# Substitutions in a minibinder against an NAD(P)-binding domain-containing protein

The target is an NAD(P)-binding domain-containing protein from Enterobacterales.

Target sequence: MKRIGVLGVDALSEKLIAGFFQAETGAQVFLSPANSERAQRLARKFPCWTLDNHQAVIDEADVIIISVNPDTLNELARGVRLRDSHTLISLVPGIQSRTLREIFQPANCVRLRLAYSDGINQSAVILTAADEEIQRLFASLGPLLVAADESDFDSTTGGPV

Starting binder sequence: SLKEKMRELFEKNGVKDEKVMKALYSLLRDFLSGLGVTDYSRADLKIKEDKDGNYSLVVKIRN

This is the structural model for those sequences.
């Protein structure tokens, strides 16, 4: 099954991680840094692992998830090395796939935005075009919308309301 | 209307699950709203079903 690494756990990635376990995807999940309160809370609820640093997680995983603030993206990137066998899934708003590929090469880079339908207990995922295996992983979490062109991925309204 | 466009798409693709239909419609409505798209003829829509029976909606906006 997929070995999933999450570099830094925030509110968005915590929901995604819970989703992988609630959908019983069989994913193996690795979280960094181990001293993160959110990572520790998840490890108490779910059979996931906390590792000391980001590179330790990268070394264990096939799929790497990031959700950092755009302002800290370059700092994160300087501290890690990915391989061409990795798929990087970015929740970072406003950073295009081309930029992600330049920063995190040689990893394959995919953009993700979480969206929720009006239904209770529903979680929806919006991806830029990803390979079929990645799409299947996220389709198992709930109904999935795929933006065929990256230009359609980013909101033109800029924010809520 | 967007509801009718989606109903026709669901019928063509054999989608019967009401929860799936409601979720995909809501996702599309919110997606188009976020882009400021009000002319729904600009949206090319395709429903996919994977081998595990999960549905996804592929969206391309013409400009």
């Amino acid at each position: 099954m997929k070995r999933i690494g999450v570099l830094g756990v925030d509110a968005l990635s915590e929901k995604l991680i819970a989703g992988f376990f609630q959908a019983e995807t069989g994913a193996q999940v690795f979280l960094s840094p181990a001293n993160s309160e959110r990572a520790q809370r998840l490890a108490r609820k779910f059979p996931c692992w906390t590792l000391d640093n980001h590179q330790a997680v990268i070394d264990e995983a096939d799929v790497i998830i990031i959700s950092v603030n755009p302002d800290t993206l370059n700092e994160l990137a300087r501290g890690v090395r990915l391989r061409d066998s990795h798929t990087l899934i970015s929740l970072v708003p406003g950073i295009q796939s081309r930029t992600l590929r330049e920063i995190f090469q040689p990893a394959n880079c995919v953009r993700l935005r979480l969206a929720y339908s009006d239904g209770i207990n529903q979680s929806a995922v919006i991806l830029t075009a990803a390979d079929e295996e990645i799409q299947r992983l996220f389709a198992s979490l709930g109904p999935l919308l795929v933006a065929a062109d990256e230009s359609d991925f980013d909101s033109t309204t800029g924010g809520p309301v | 209307s967007l509801k009718e466009k989606m109903r026709e798409l669901f019928e063509k693709n054999g989608v019967k699950d009401e929860k799936v239909m409601k979720a995909l419609y809501s996702l599309l409505r919110d997606f188009l709203s976020g882009l400021g798209v009000t002319d729904y003829s600009r949206a090319d829509l395709k429903i996919k079903e994977d081998k595990d029976g999960n549905y996804s909606l592929v969206v391309k906006i013409r400009n």

All structures and outcomes here are computed predictions rather than measurements.

## The second helix and the strand beside the target

Problem 1. Does F31Y/V58I leave predicted binding better or worse than in the starting design?

Solution. Worse. The binder's Phe31 lies against target Ile126, Leu145, Ala147 and Asp152, while tyrosine retains only Ile126 and Leu145. Binder Ile58 settles against target Val146, but binder Gly34 and Ile61 lose hydrogen bonds made by their backbones. This step cannot divide the blame between the substitutions. The starting sequence remains the working design, which changes only when a step improves on it.

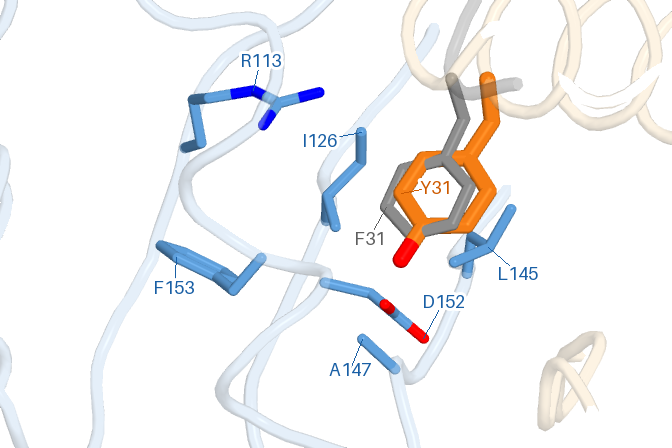
F31Y near target Ile126, Leu145, Ala147 and Asp152, with the old side chain gray, the new one orange and target residues blue. In every panel, a dashed line is a polar contact in that particular model; the text follows the consensus of the predictions, so the two can differ.

Problem 2. L35Y: keep or toss, judging by predicted binding?

Solution. Toss; it is far worse. The binder's Leu35 rests on target Asp152, and its backbone hydrogen-bonds to target Thr156. With tyrosine, the binder can no longer be placed reliably on the target. The ring may be too bulky, though there is no dependable structure to check.

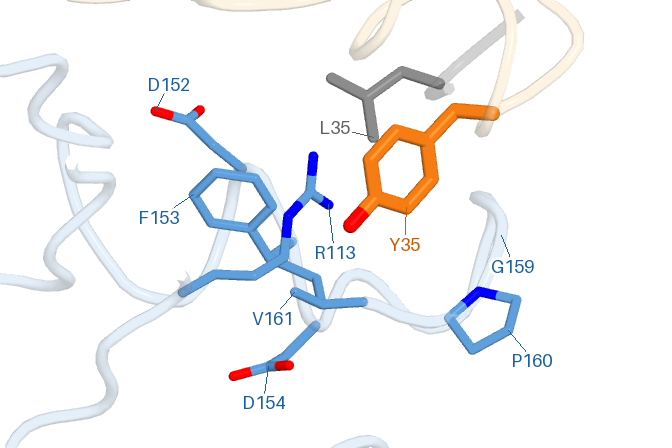
L35Y with target Arg113, Asp152, Phe153 and Asp154.

Problem 3. True or false: the G34A/V58I variant is predicted to bind less tightly than the working design.

Solution. True, by a wide margin. The backbone of binder Gly34 hydrogen-bonds to target Ser155, Thr156 and Thr157, whereas alanine merely grazes Thr156. Binder position 58 makes little contact before or after. Plausibly even a methyl group keeps this target loop from approaching the helix, although G34A is not tested alone.

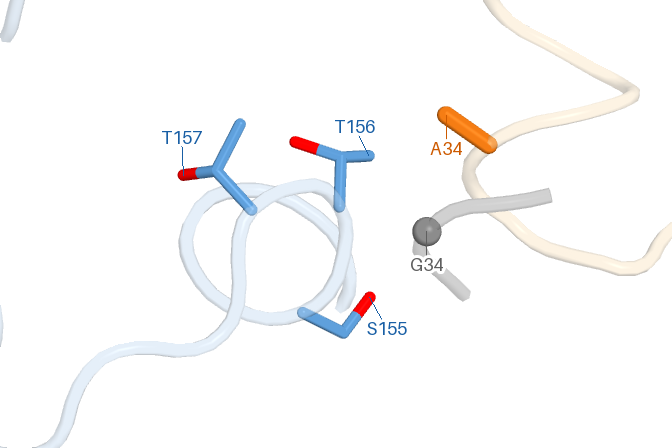
G34A beside target Ser155, Thr156 and Thr157.

Problem 4. Suppose N54S were present. Would the design be expected to become a poorer binder?

Solution. Yes, a much poorer one. Asparagine and serine at binder position 54 both touch target Ala139, so the local contacts do not explain the drop. Elsewhere, binder Asp52 loses its salt bridge to target Arg136, and binder Gly34 its bond to the backbone of target Thr157, which suggests an indirect effect on how the binder sits.

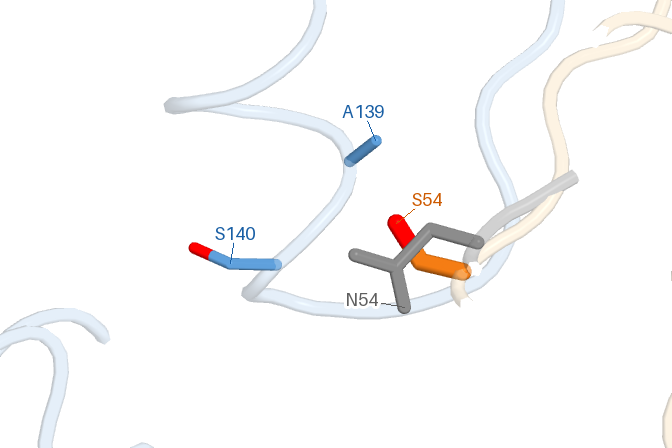
N54S beside target Ala139 and Ser140.

Problem 5. Explain what G34N/I61Y does to modelled binding.

Solution. It impairs it severely. In the working design, binder Gly34 bonds to the target's Ser155–Thr157 stretch, and binder Ile61 meets target Asp152 through packing and a backbone hydrogen bond. The variant yields no trustworthy bound arrangement. Both substitutions add bulk at this end of the site, so either could cause crowding.

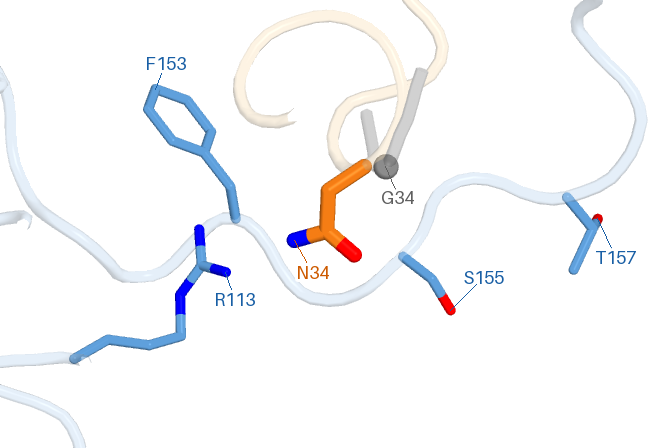
G34N with target Arg113, Phe153, Ser155 and Thr157.

## The charged loop and the hydrophobic patch

Problem 6. Does D52K hurt predicted binding?

Solution. Yes, it does. Asp52, in the loop between the binder's strands, forms a salt bridge with target Arg136. Lysine finds no lasting partner, and the neighboring binder Lys51 also loses touch with Arg136. The likely reason is that the loop now presents too much positive charge to the arginine.

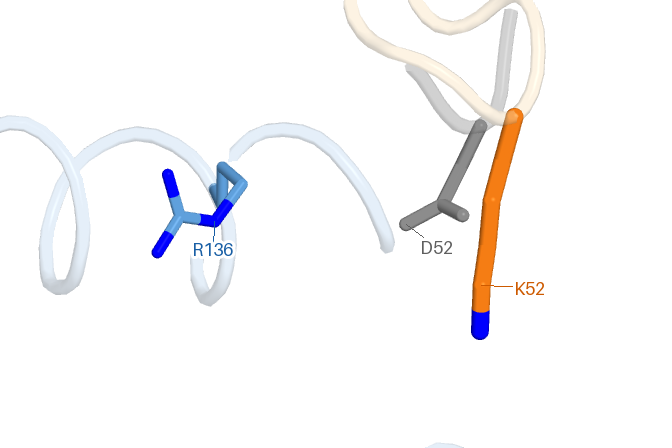
D52K and target Arg136.

Problem 7. Say whether L24W/L28Y makes computed binding better or worse.

Solution. Far worse. In the binder's second helix, Trp24 keeps leucine's contact with target Pro143 and adds Leu144, while Tyr28 gives up a faint contact with target Leu145. Along that helix, binder Ala23, Leu27 and Phe31 lose their packing against target Pro143, Leu145 and Ala147, respectively. The larger side chains together may shift the helix, costing more than the new contact repays.

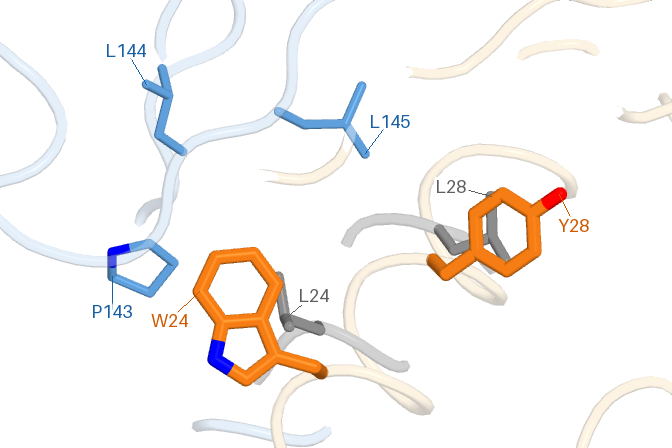
L24W/L28Y with target Pro143, Leu144 and Leu145.

Problem 8. K51W/Y55M: keep or toss?

Solution. Toss; predicted binding falls sharply. Binder Lys51 lies against target Arg136 despite their like charges, and binder Tyr55, on the second strand, only brushes target Pro143 and Leu144. Once both are replaced, the binder's position on the target is uncertain. These modest contacts do not explain so large a loss.

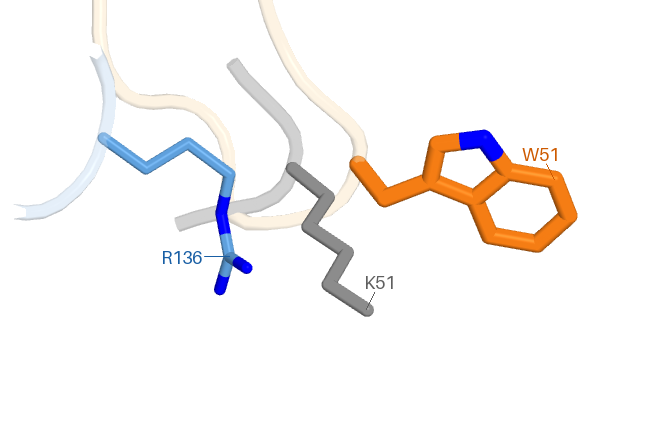
K51W near target Arg136, with the variant laid onto the working design's pose.

Problem 9. True or false: L35I/V59M weakens predicted binding.

Solution. True, and greatly. Binder position 35 trades its contacts with target Asp152 and Thr156 for packing against Ser155. Binder Met59 preserves the backbone pairing with target Val146 and Ala148, but meets the charged Asp152 where valine met the hydrophobic Leu145. Binder Phe31 also loses target Ala147. Conservative-looking substitutions can evidently rearrange the packing, and either might be responsible.

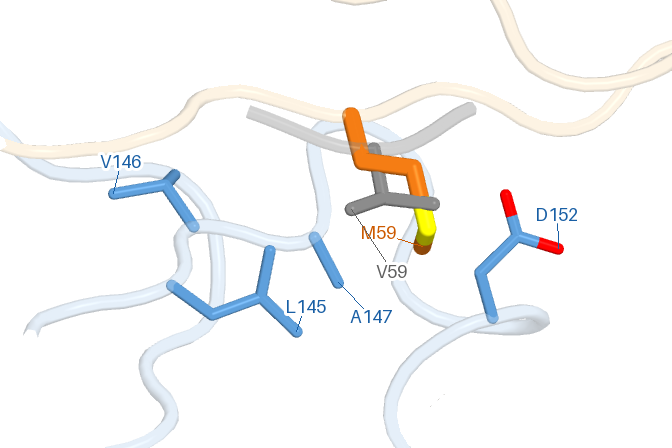
V59M with target Leu145, Val146, Ala147 and Asp152.

## The paired strand and its loop

Problem 10. Suppose S56A were present. Would the design be a poorer binder in the prediction?

Solution. No, a better one, and S56A joins the working design. Position 56, on the binder's second strand, touches target Leu144 as either serine or alanine. The contacts reveal no difference, but a methyl group is probably a better neighbor for leucine than a polar hydroxyl is.

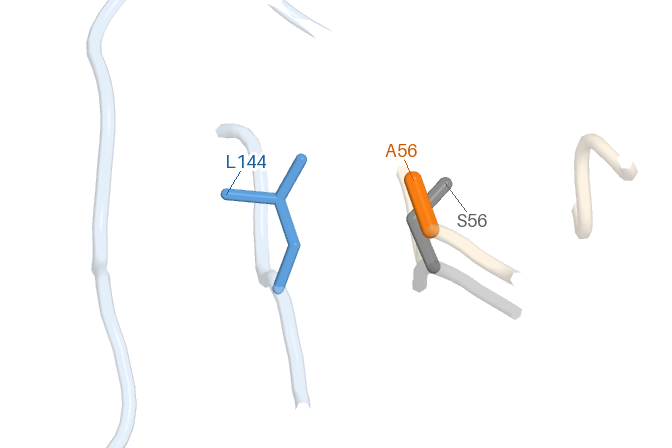
S56A beside target Leu144.

Problem 11. Explain what K51R does to predicted binding.

Solution. It leaves it about the same, so the binder keeps Lys51. Arginine adds a salt bridge to target Glu133 while still lying against the positive target Arg136. A salt bridge often gains little when water competes for both charges, which may be the case here.

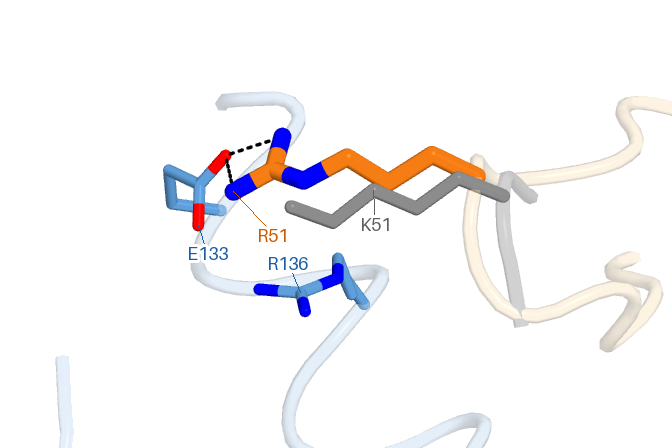
K51R with target Glu133 and Arg136.

Problem 12. Does L35Q/V59W hurt modelled binding?

Solution. Yes, badly. Binder Trp59 keeps its backbone pairing and spreads from target Leu145 onto Ile126, Val146, Ala147 and Asp152, while binder position 35 moves from target Asp152 to Ser155. Meanwhile, binder Phe31 loses target Leu145 and Asp152, and binder Ile61 no longer packs against Asp152. Tryptophan seems to displace its neighbors, though the polar glutamine may share the blame.

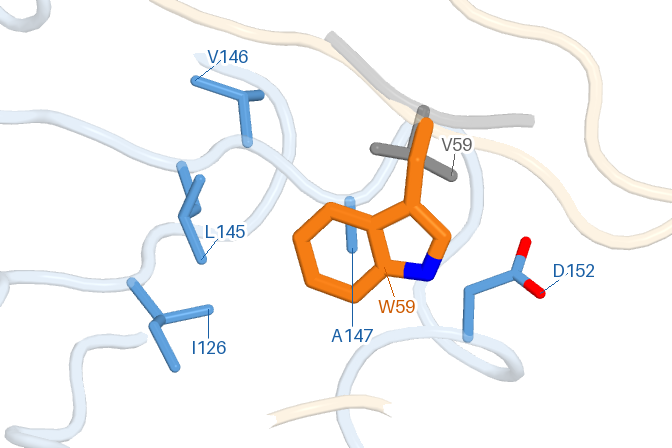
V59W with target Ile126, Leu145, Val146, Ala147 and Asp152.

## The helix face and the strand's edge

Problem 13. Does F31Y alone leave predicted binding better or worse than in the working design?

Solution. Neither; it looks about equal, and the binder keeps Phe31. Tyrosine retains the packing against target Ile126, Leu145 and Asp152, loses Ala147, and hydrogen-bonds to the Asp152 backbone. That bond may only repay the cost of bringing a hydroxyl into a largely hydrophobic site.

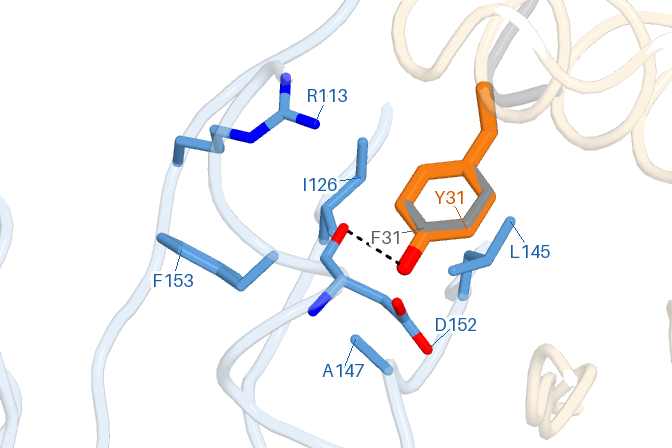
F31Y among target Ile126, Leu145, Ala147 and Asp152.

Problem 14. L24Y/I61V: keep or toss?

Solution. Keep; predicted binding improves, and both substitutions join S56A in the working design. Just before this step, binder Leu24 only skims target Pro143 and Leu144. Tyrosine packs against both and hydrogen-bonds to the Leu144 backbone. Binder Val61 meets target Asp152 as isoleucine did. Nearby, binder Ser26 gains a bond to the backbone of target Asp118, and binder Ala23 leaves target Pro143. The new contacts suggest a role for the tyrosine, but neither substitution is tested alone.

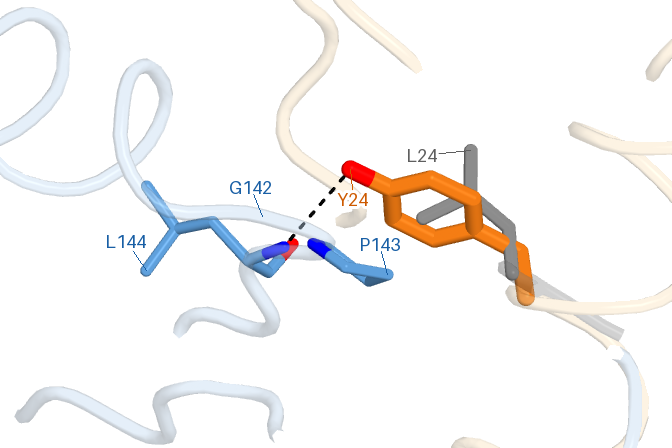
L24Y beside target Gly142, Pro143 and Leu144.

Problem 15. True or false: the S26A variant is expected to bind less tightly than the working design.

Solution. False; the two are roughly equal, and the binder keeps Ser26. Alanine loses the hydrogen bond to the backbone of target Asp118 and sits lightly by Ser117, Gly119 and Ile120. Binder Asp30 gains a bond to target Ser117. Either that compensates or the serine's bond is worth little.

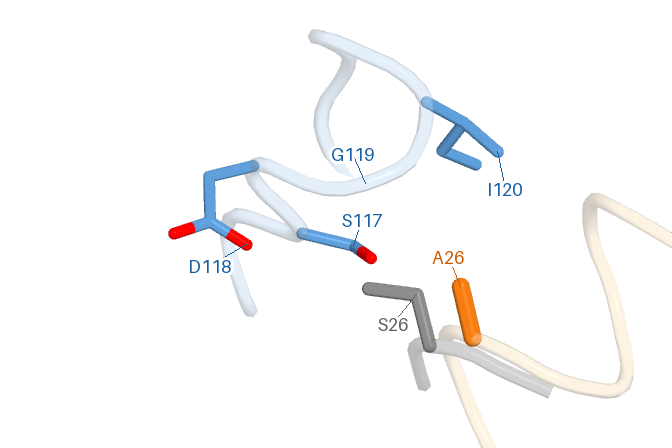
S26A with target Ser117, Asp118, Gly119 and Ile120.

Problem 16. Suppose F31Y were added now that L24Y/I61V is in place. Would the design be a poorer binder?

Solution. No, it is predicted to be about as good as before, and binder Phe31 stays. Tyrosine again keeps target Ile126, Leu145 and Asp152 and loses Ala147. This time it makes no hydrogen bond to the target, and binder Val61 loses its backbone bond to target Asp152. The contacts do not explain why these losses cost so little.

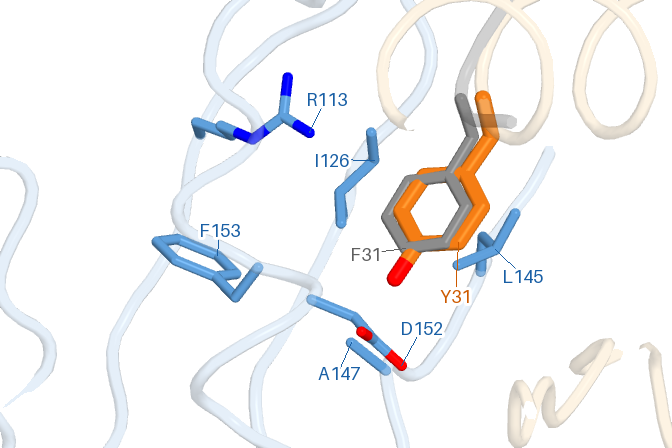
F31Y with target Ile126, Leu145, Ala147 and Asp152.

Problem 17. Explain what V58I alone does to computed binding.

Solution. It leaves it essentially unchanged and is not carried forward. Binder Val58 grazes target Val146 and Ala148, and isoleucine's closer contact with Val146 brings no evident benefit. This points toward G34A as the cause of the loss in step 3. F31Y and V58I are each neutral alone yet worse together in step 1, which could reflect either their combination or the different working design.

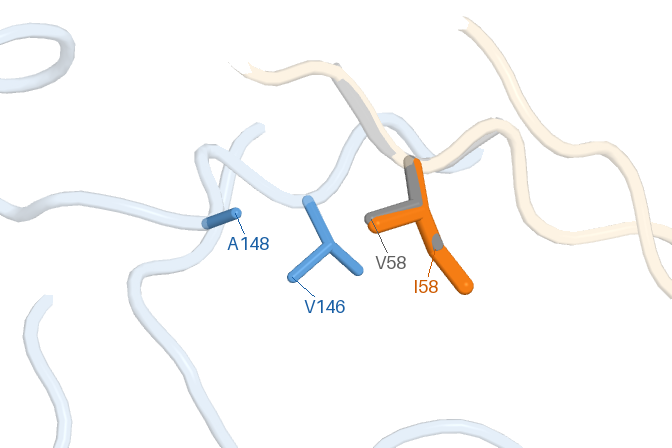
V58I beside target Val146 and Ala148.

## What the target wants from a binder

The best design carries L24Y/S56A/I61V. It is predicted to bind far better than the starting design, and its interface is modelled with confidence.

Final binder sequence: SLKEKMRELFEKNGVKDEKVMKAYYSLLRDFLSGLGVTDYSRADLKIKEDKDGNYALVVKVRN

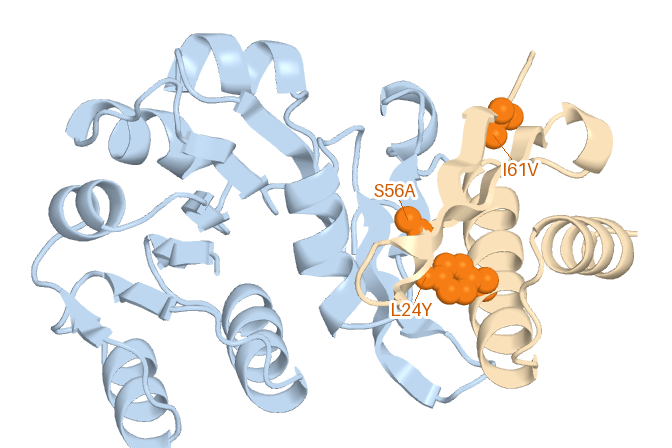
The final complex, with the target pale blue, the binder pale orange and the side chains that differ from the start as orange spheres.

The predictions favor a binder that pairs a strand with the target and covers the adjoining hydrophobic surface with a helix. On the strand, binder Leu57 and Val59 bond backbone to backbone with target Leu144, Val146 and Ala148. Compact nonpolar side chains do well here: alanine at 56, valine at 59 and 61, and valine or isoleucine at 58.

On the helix, binder Leu27 and Phe31 cover target Ile126 and Leu145, with tyrosine tolerated at 31. Binder Tyr24, favored in combination with Val61, offers a ring to target Pro143 and a hydrogen bond to the Leu144 backbone. The predictions also favor keeping the binder's Gly34 against the target's Ser155–Thr157 loop, its Leu35 against target Asp152, its acidic Asp52 opposite target Arg136, and its Asn54 beside target Ala139.

They disfavor lysine at binder position 52, serine at 54 and tyrosine at 35, along with L24W/L28Y, K51W/Y55M and every tested pair that replaces Gly34 or enlarges Val59. Added contacts are not enough for a predicted gain, especially when neighboring residues lose theirs.